Scientist: The target is a Kazal-like domain-containing protein from Gastropoda: MNRLILLGLAFTAVNCQFDGLFSSFYCSRALDKDCNNYSKHEECGQNGITYRNRCEYTQARCQGTQTDIAHYGPCTAGSHTNNTIPGFDGDQAALDFLCVQLSHETCPSTVDQVCASDNVTYQNLCEYEKQKCTHRDLHIQNSGVCA

The starting design is an 81-residue minibinder: GEERMKLEEAVRQVLLGMQFMVIDRLEETKDPEERRKILMEYKKELESRLKRVEKVYPEEDVELVKEIMKEAYEDVVRRYQ

Modelled complex:
């Protein structure tokens, strides 16, 4: 009962913004993980944050953190930069590049439905993303089936 | 110019997701033979995607994508090989 009803939401639904910034397929998988269970492979972000591993960094990016990795290993006094990270205004370019890849991929058969703005229920995020590639105004309305 | 910067950013964003997926698989096993198979599959997938990129993008953009894919692959290999 604890997984779905007490909160009344899916974790993926809470992160609606990653649909517009990054491939929602990868972010939904990353946000479900406990990154403390991953091996410690520290990386220093250009924002001065030491990430325990790529799992932590990926989660931060999926939640809106706009930083690149400055170097492998923890941040030191000389590691920080003042550079603004370009490229998060590039959602359309990221989608264009992803769509070049997706046209050939068979989506998994996993059922994890989403309702899109065209009032179609897609079997999973992969099927939705393939449709978004030819319908760029498409966006997710809610997790689960359409009403 | 500005379109080239957008492409580089887009490629790095997509590869971040792919890197996470392969690292997640690598973290599920400590068996060196299984890890070698996972890294091999990752390399083959990058090569396959590059071939599709070659069909759509001009040569200079293909070279950029190739460089970033090489960096992404080598980063994973250094940590998990």
């Amino acid at each position: 009962m604890n997984r779905l009803i007490l909160l009344g939401l899916a974790f993926t639904a809470v992160n609606c913004q990653f649909d517009g910034l990054f491939s929602s397929f990868y972010c939904s998988r990353a946000l479900d993980k406990d990154c403390n269970n991953y091996s410690k492979h520290e990386e220093c972000g250009q924002n001065g944050i030491t990430y325990r591993n790529r799992c932590e960094y990926t989660q931060a990016r999926c939640q809106g953190t706009q930083t690149d990795i400055a170097h492998y290993g923890p941040c030191t006094a000389g590691s920080h930069t003042n550079n603004t990270i370009p490229g998060f205004d590039g959602d359309q370019a990221a989608l264009d590049f992803l769509c070049v890849q997706l046209s050939h991929e068979t989506c998994p058969s996993t059922v994890d439905q989403v309702c899109a703005s065209d009032n179609v229920t897609y079997q999973n995020l992969c099927e939705y993303e393939k449709q978004k590639c030819t319908h760029r105004d498409l966006h997710i309305q809610n997790s689960g089936v359409c009403a | 110019g500005e379109e080239r910067m957008k492409l580089e950013e887009a490629v790095r964003q997509v590869l971040l997701g792919m890197q996470f997926m392969v690292i997640d698989r690598l973290e599920e096993t400590k068996d060196p033979e299984e890890r070698r198979k996972i890294l091999m599959e990752y390399k083959k997938e990058l090569e396959s995607r590059l071939k599709r990129v070659e069909k759509v993008y001009p040569e200079e953009d293909v070279e950029l994508v190739k460089e970033i894919m090489k960096e992404a692959y080598e980063d994973v290999v250094r940590r998990y090989q």

Where do they meet?

Colleague: All the structures and outcomes here are computed rather than measured. The binder's first helix runs from a hydrophobic patch around the target's Ala94 and Phe97, past its Arg61 and Arg54, to its Lys33, Tyr38 and Ser39. The second helix lies near target residues Val100 to Glu105, and the third reaches the target's His41 and Tyr72. Each candidate mutates the incumbent, the best binder so far, and is compared with it.

Scientist: How would you characterise the impact of Glu27Asp, in the first helix, on the bound state?

Colleague: The bound state is predicted to be greatly destabilised. Glu27 rests against the target's Tyr38 and Ser39, hydrogen bonding to the serine's backbone and side chain. The candidate has no reliable pose, but aspartate keeps the charge, so its shorter reach is the likely problem.

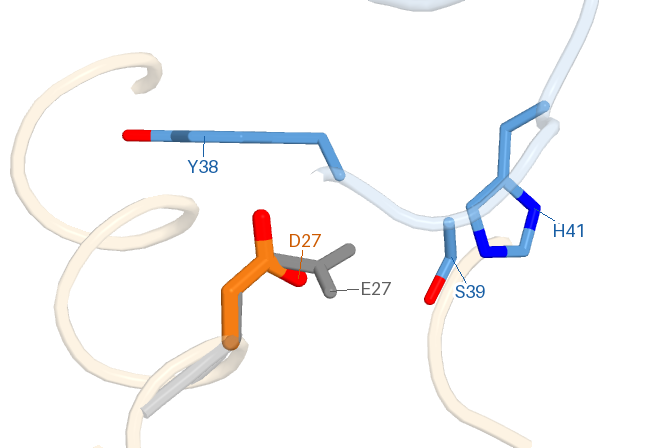
Glu27Asp overlaid on the incumbent's pose, with the old side chain gray, the new one orange and target residues Tyr38, Ser39 and His41 blue. Only one of the repeated predictions is pictured each time, with dashes for its possible hydrogen bonds; the text follows the consensus of the predictions, so the two can differ.

Scientist: Does Phe20Tyr with Asp24Leu, in the same helix, sacrifice binding strength?

Colleague: Yes, a great deal of predicted strength is sacrificed. Phe20 nestles among the target's Arg29, Ala30, Tyr38, Cys55 and Thr58, while Asp24 forms a salt bridge with target Lys33 and a hydrogen bond to target Tyr38. The new contacts are uncertain. Tyrosine's hydroxyl may crowd the pocket, and leucine cannot make those polar bonds, so either could be responsible.

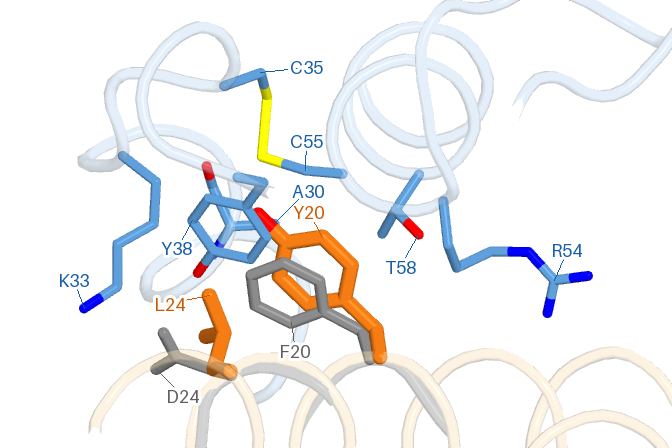
Phe20Tyr and Asp24Leu overlaid on the incumbent's pose, near target Ala30, Lys33, Tyr38 and Thr58.

Scientist: Is the Phe20Val candidate a stronger binder than the incumbent?

Colleague: No, it is predicted to be weaker, and it cannot be placed with confidence. Valine is hydrophobic too, but probably too small to fill the space the ring occupies.

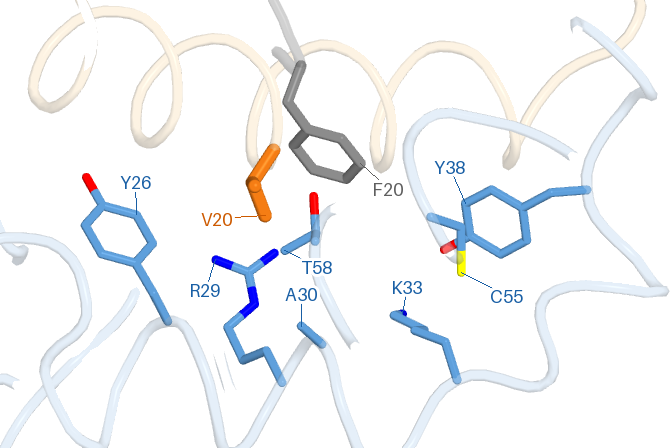
Phe20Val among target Arg29, Ala30, Tyr38, Cys55 and Thr58.

Scientist: What does Tyr80Pro, at the end of the third helix, do to the bound state?

Colleague: It destabilises the modelled complex. Tyr80 leans on the target's His41, whereas the candidate's position is unresolved. Proline removes the aromatic ring and may also distort the helix end.

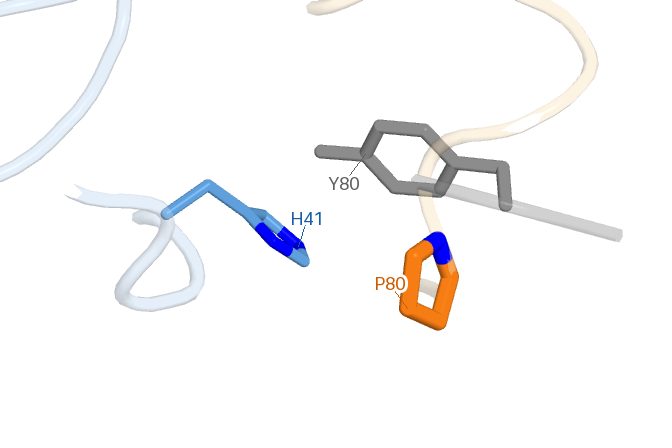
Tyr80Pro beside target His41.

Scientist: Does Phe20Gln cost binding strength?

Colleague: Yes, the predicted loss is large, and no dependable pose emerges. Glutamine fares worse than valine, which suggests that the pocket beside the target's Tyr38 needs nonpolar character as well as bulk.

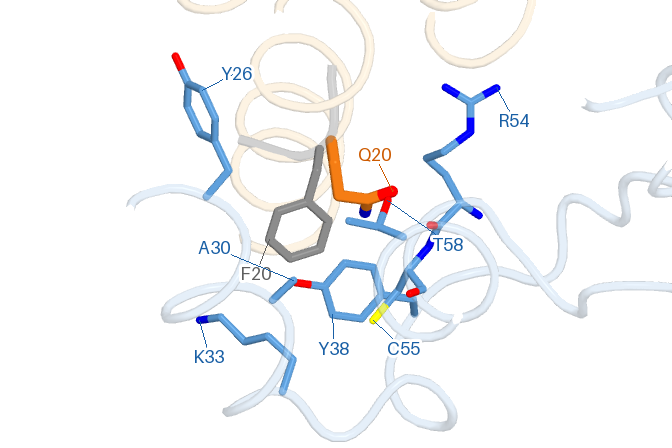
Phe20Gln overlaid on the incumbent's pose, among target Ala30, Tyr38, Cys55 and Thr58.

Scientist: Do Met21Tyr in the first helix and Arg79Gly in the third make a stronger binder?

Colleague: No, a far weaker one is expected. Met21 lies against the target's Phe25, Tyr26 and Arg29, and Arg79 against its His41 and Tyr72. Neither replacement can be located reliably. A rigid ring may fit poorly where methionine can bend, and glycine gives up a whole side chain, but their effects cannot be separated.

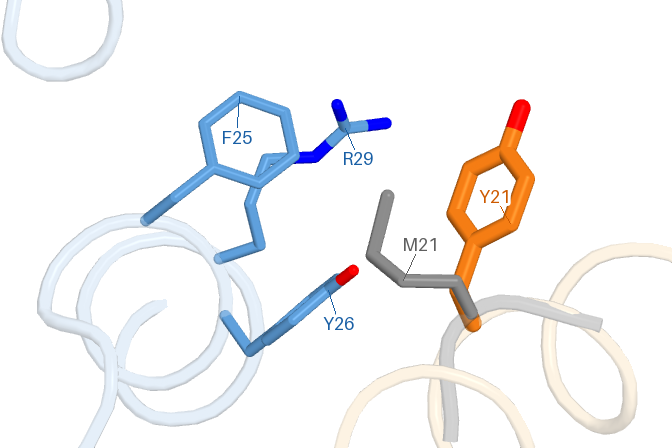
Met21Tyr overlaid on the incumbent's pose, beside target Phe25, Tyr26 and Arg29.

Scientist: How does Gln19Lys, in the first helix, affect the bound state?

Colleague: The computed bound state is severely destabilised. Gln19 hydrogen bonds to the target's Arg54. There is no trustworthy structure for the candidate, but lysine cannot accept that bond and would bring a positive charge toward the arginine.

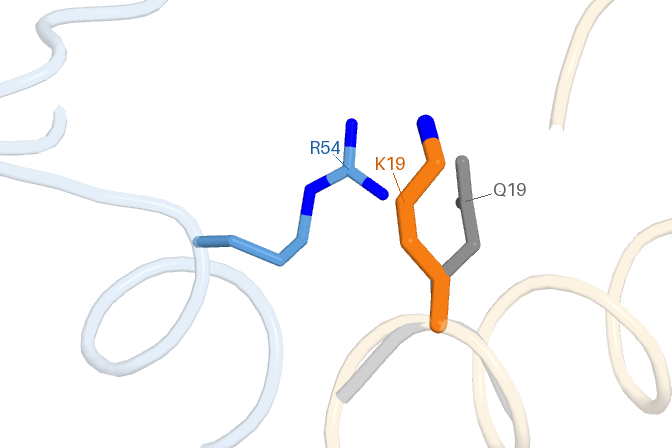
Gln19Lys overlaid on the incumbent's pose, beside target Arg54.

Scientist: Does Glu27Met sacrifice strength?

Colleague: Yes, predicted strength falls sharply, and the pose becomes uncertain. Methionine has roughly glutamate's length without its carboxylate, so reach alone seems insufficient without hydrogen bonds to the target's Ser39.

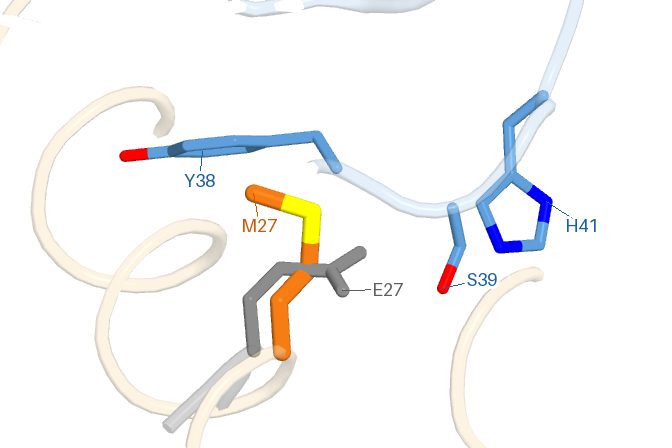
Glu27Met overlaid on the incumbent's pose, near target Tyr38, Ser39 and His41.

Scientist: Is Glu27Val stronger than the incumbent?

Colleague: No, it is modelled as much weaker, with no clear placement. Valine is short, nonpolar and less suited to helices. Together with aspartate and methionine, it suggests that the target's Ser39 needs a hydrogen bond acceptor at glutamate's reach.

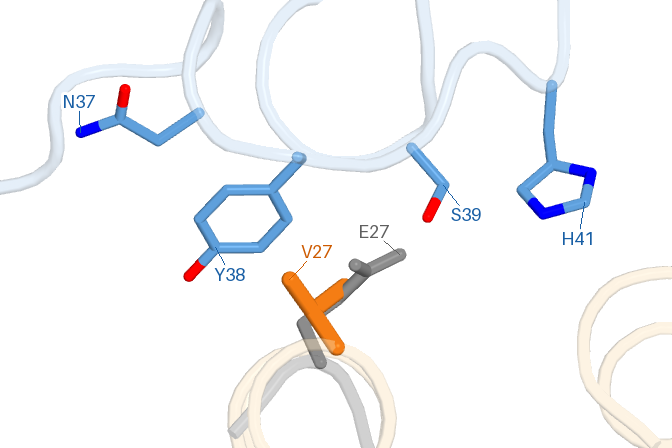
Glu27Val overlaid on the incumbent's pose, near target Asn37, Tyr38 and Ser39.

Scientist: What is the impact of Gly17Ala with Ile23Tyr, both in the first helix?

Colleague: The predicted complex is heavily destabilised. Gly17 just grazes the target's Phe22 and Tyr26, and Ile23 sits against its Tyr38 and Arg54. Both mutations add bulk, so crowding is plausible, but without a firm pose or separate tests neither can be blamed.

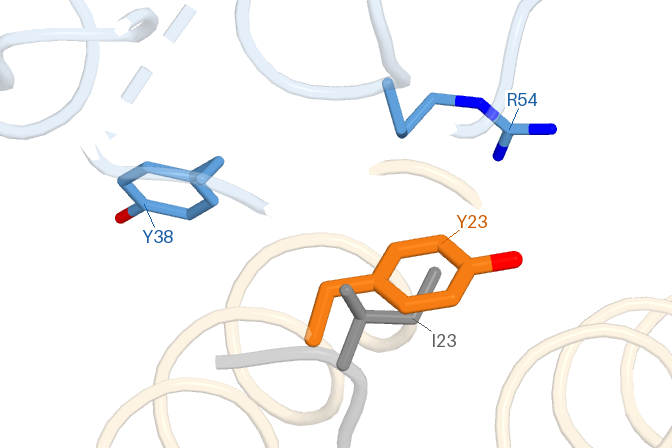
Ile23Tyr beside target Tyr38 and Arg54.

Scientist: Does Ala10Gly, earlier in that helix, sacrifice binding strength?

Colleague: No, predicted strength improves, and this candidate becomes the incumbent. Ala10 presses against the target's Ala93 and Ala94, whereas glycine only brushes them and target Phe97. Losing the methyl group might let the helices settle together more comfortably, though the contacts do not explain the gain.

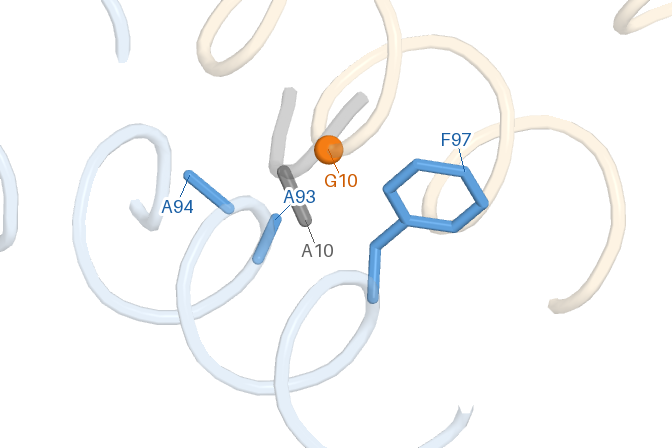
Ala10Gly opposite target Ala93, Ala94 and Phe97.

Scientist: Does Leu7Arg, a helical turn away, give a stronger binder?

Colleague: No, computed binding is weaker. In the incumbent, Leu7 touches the target's Phe97, while arginine finds no lasting partner. The binder's Gln13 also trades target Ala94 for Phe88. Losing hydrophobic cover on target Phe97 is the likely cost.

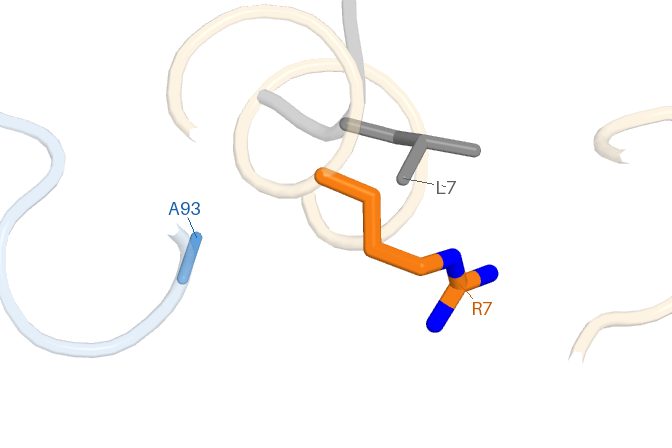
Leu7Arg near target Ala93, with the incumbent overlaid on the candidate's pose.

Scientist: How would you characterise Gln13Met with Glu27Phe, both in the first helix?

Colleague: The bound state is predicted to be far less stable, and its geometry is unclear. Gln13 hydrogen bonds to the target's Arg61 and contacts its Gly90 and Ala94. Methionine would give up that bond, and phenylalanine the bonds to target Ser39. The other Glu27 candidates suggest that the latter loss could suffice, leaving methionine's effect unknown.

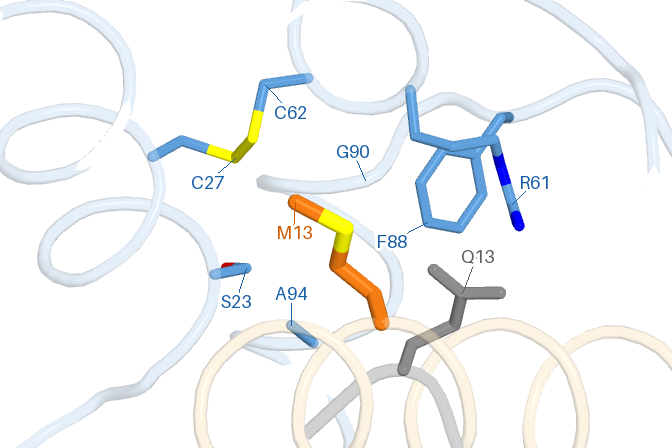
Gln13Met near target Arg61, Phe88, Gly90 and Ala94.

Scientist: Is strength sacrificed by Tyr57Leu, in the loop after the binder's second helix, together with Tyr80Thr?

Colleague: Yes, modelled binding is far weaker. The binder's Tyr57 covers target Phe97 and Val100, and its Tyr80 meets target His41. Neither replacement keeps a steady contact. The pose shifts, with binder Asp24 gaining packing against target Tyr38. The smaller side chains probably fall short of their partners, though their shares of the loss are unknown.

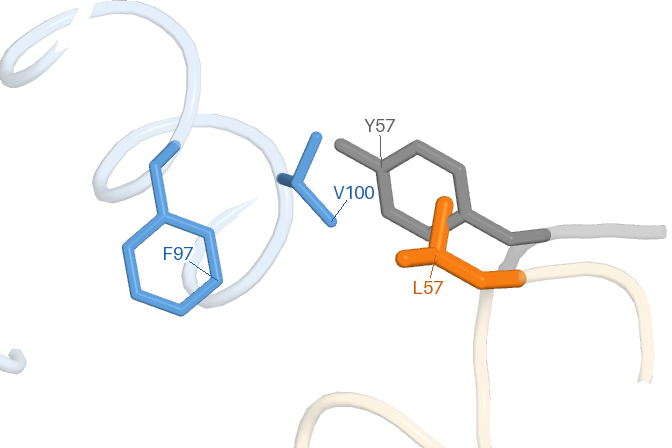
Tyr57Leu near target Phe97 and Val100.

Scientist: Is the Glu45Arg candidate, mutated in the second helix, stronger than the incumbent?

Colleague: Yes, it is predicted to be stronger, and the mutation is carried forward with Ala10Gly. Glu45 has no consistent partner in the incumbent, while arginine lightly touches the target's Asp19. Binder Arg49 gains packing against target Phe97 and a hydrogen bond to target Gln101, and binder Leu16 meets target Tyr26. A positive charge may suit this acidic neighbourhood, since in the starting design Glu45 lies close to the target's Glu105.

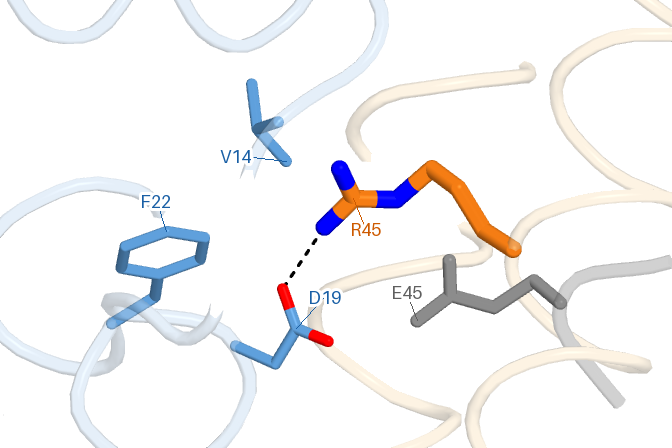
Glu45Arg near target Val14, Asp19 and Phe22.

Scientist: What does Gln19Trp do to the bound state?

Colleague: It greatly destabilises the predicted complex, leaving no convincing pose. Like lysine, tryptophan lacks glutamine's amide oxygen, so losing the hydrogen bond to the target's Arg54 could explain both results. Its bulk may add to the problem.

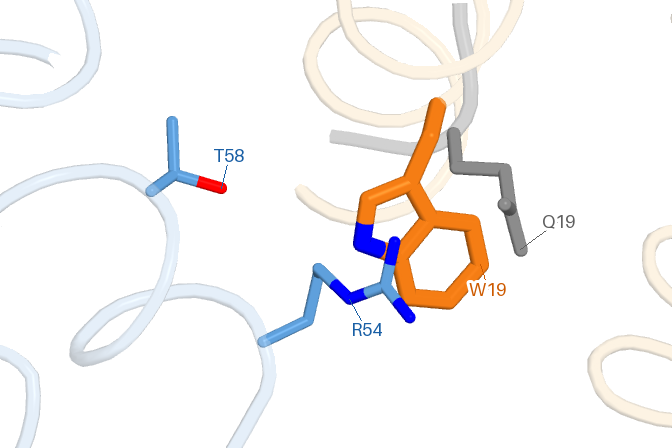
Gln19Trp overlaid on the incumbent's pose, beside target Arg54 and Thr58.

Scientist: Do Glu9Tyr and Gln13Trp, together in the first helix, sacrifice strength?

Colleague: No, computed strength improves, and both join the incumbent. Glu9 contacts the target's Phe88. Tyrosine keeps that contact, adds target Pro86 and Gly90, and hydrogen bonds to target Gln66. Gln13 hydrogen bonds to target Tyr26 and Arg61. Tryptophan bonds to Arg61 through its own backbone, adds a bond to target Asp91, and lies against the target's Arg61, Gln66, Gly90 and Ala94.

Elsewhere, binder Glu2 reaches target Phe88, and binder Lys6 meets target Ala93 and forms a salt bridge with target Asp96, while the binder's Val14 and Leu16 lose some packing. Rings with polar groups seem to suit this partly polar surface, but the credit belongs to the pair.

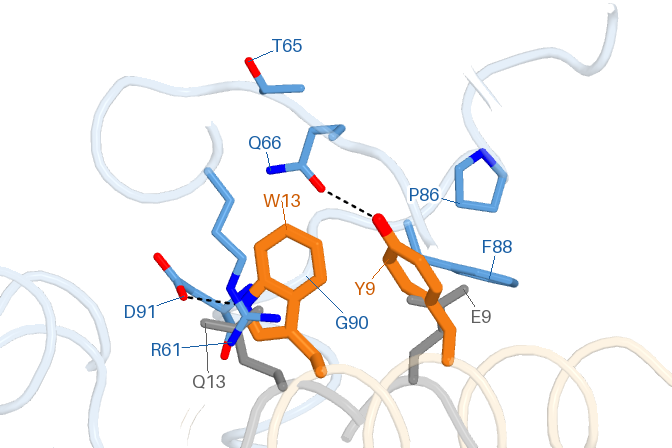
Gln13Trp and Glu9Tyr among target Arg61, Gln66, Pro86, Phe88, Gly90 and Asp91.

Scientist: Is Asp24Gln a stronger binder than that incumbent?

Colleague: No, it is expected to be far weaker, and its contacts cannot be assigned. Asp24 pairs with the target's Lys33 and hydrogen bonds to its Tyr38. Glutamine can still form hydrogen bonds but is longer and neutral, so the short, charged side chain appears important.

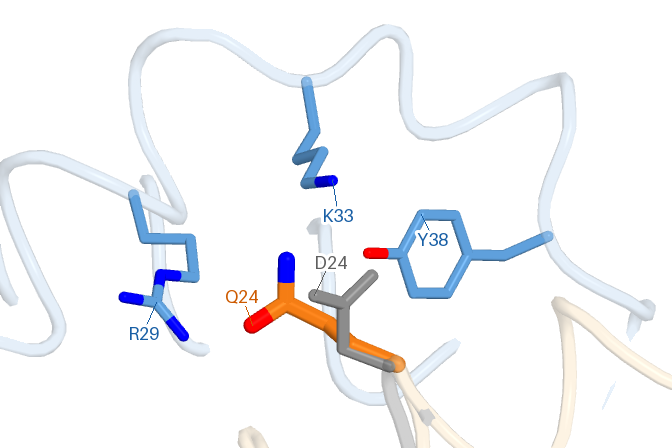
Asp24Gln overlaid on the incumbent's pose, near target Arg29, Lys33 and Tyr38.

Scientist: How does Val65Ile, in the third helix, affect the bound state?

Colleague: Its predicted stability is essentially unaltered, so the incumbent stays. Valine rests against the target's Phe97, which isoleucine only skims. Binder Val14 regains contact with that ring, and binder Tyr9 moves from target Pro86 to Ile85. These small changes may cancel out.

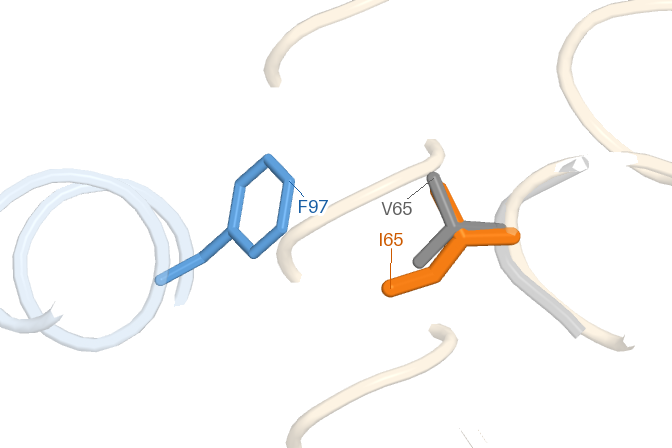
Val65Ile beside target Phe97.

Scientist: Which design is best overall?

Colleague: The one carrying Glu9Tyr, Ala10Gly, Gln13Trp and Glu45Arg, which has a confidently modelled interface and is predicted to bind far better than the start: GEERMKLEYGVRWVLLGMQFMVIDRLEETKDPEERRKILMEYKKRLESRLKRVEKVYPEEDVELVKEIMKEAYEDVVRRYQ

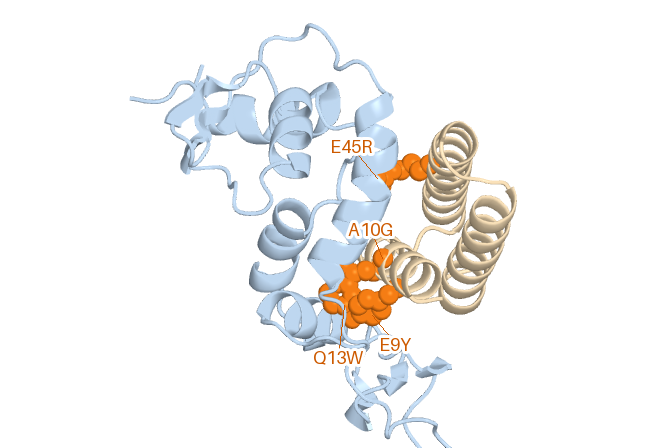
The final complex, with the target pale blue, the binder pale orange and the side chains that differ from the start as orange spheres.

Scientist: So what does this target want from a binder?

Colleague: The predictions favour a closely matched stretch of the first helix. It needs an amide at position 19 for the target's Arg54, a nonpolar ring at 20 for the pocket beside its Tyr38, a short acid at 24 for its Lys33, and a longer acid at 27 for its Ser39. Every candidate that alters these positions is predicted to bind less well.

Earlier in that helix, they favour glycine at 10 and the pairing of tyrosine at 9 with tryptophan at 13, which offers both packing and hydrogen bonds around the target's Gln66, Phe88 and Asp91. At 45 they prefer arginine, which in the final model hydrogen bonds to the backbone of target Asp19. They also favour keeping leucine at 7 against target Phe97 and tyrosine at 80 against target His41. Keeping the binder's Gly17, Met21, Ile23, Tyr57 and Arg79 is prudent, though that evidence comes only from paired mutations, and position 65 accepts valine or isoleucine.

The changes to avoid are putting a positive charge opposite the target's Arg54, shortening or neutralising the acids at binder positions 24 and 27, and replacing well-fitted hydrophobic side chains with small or polar ones.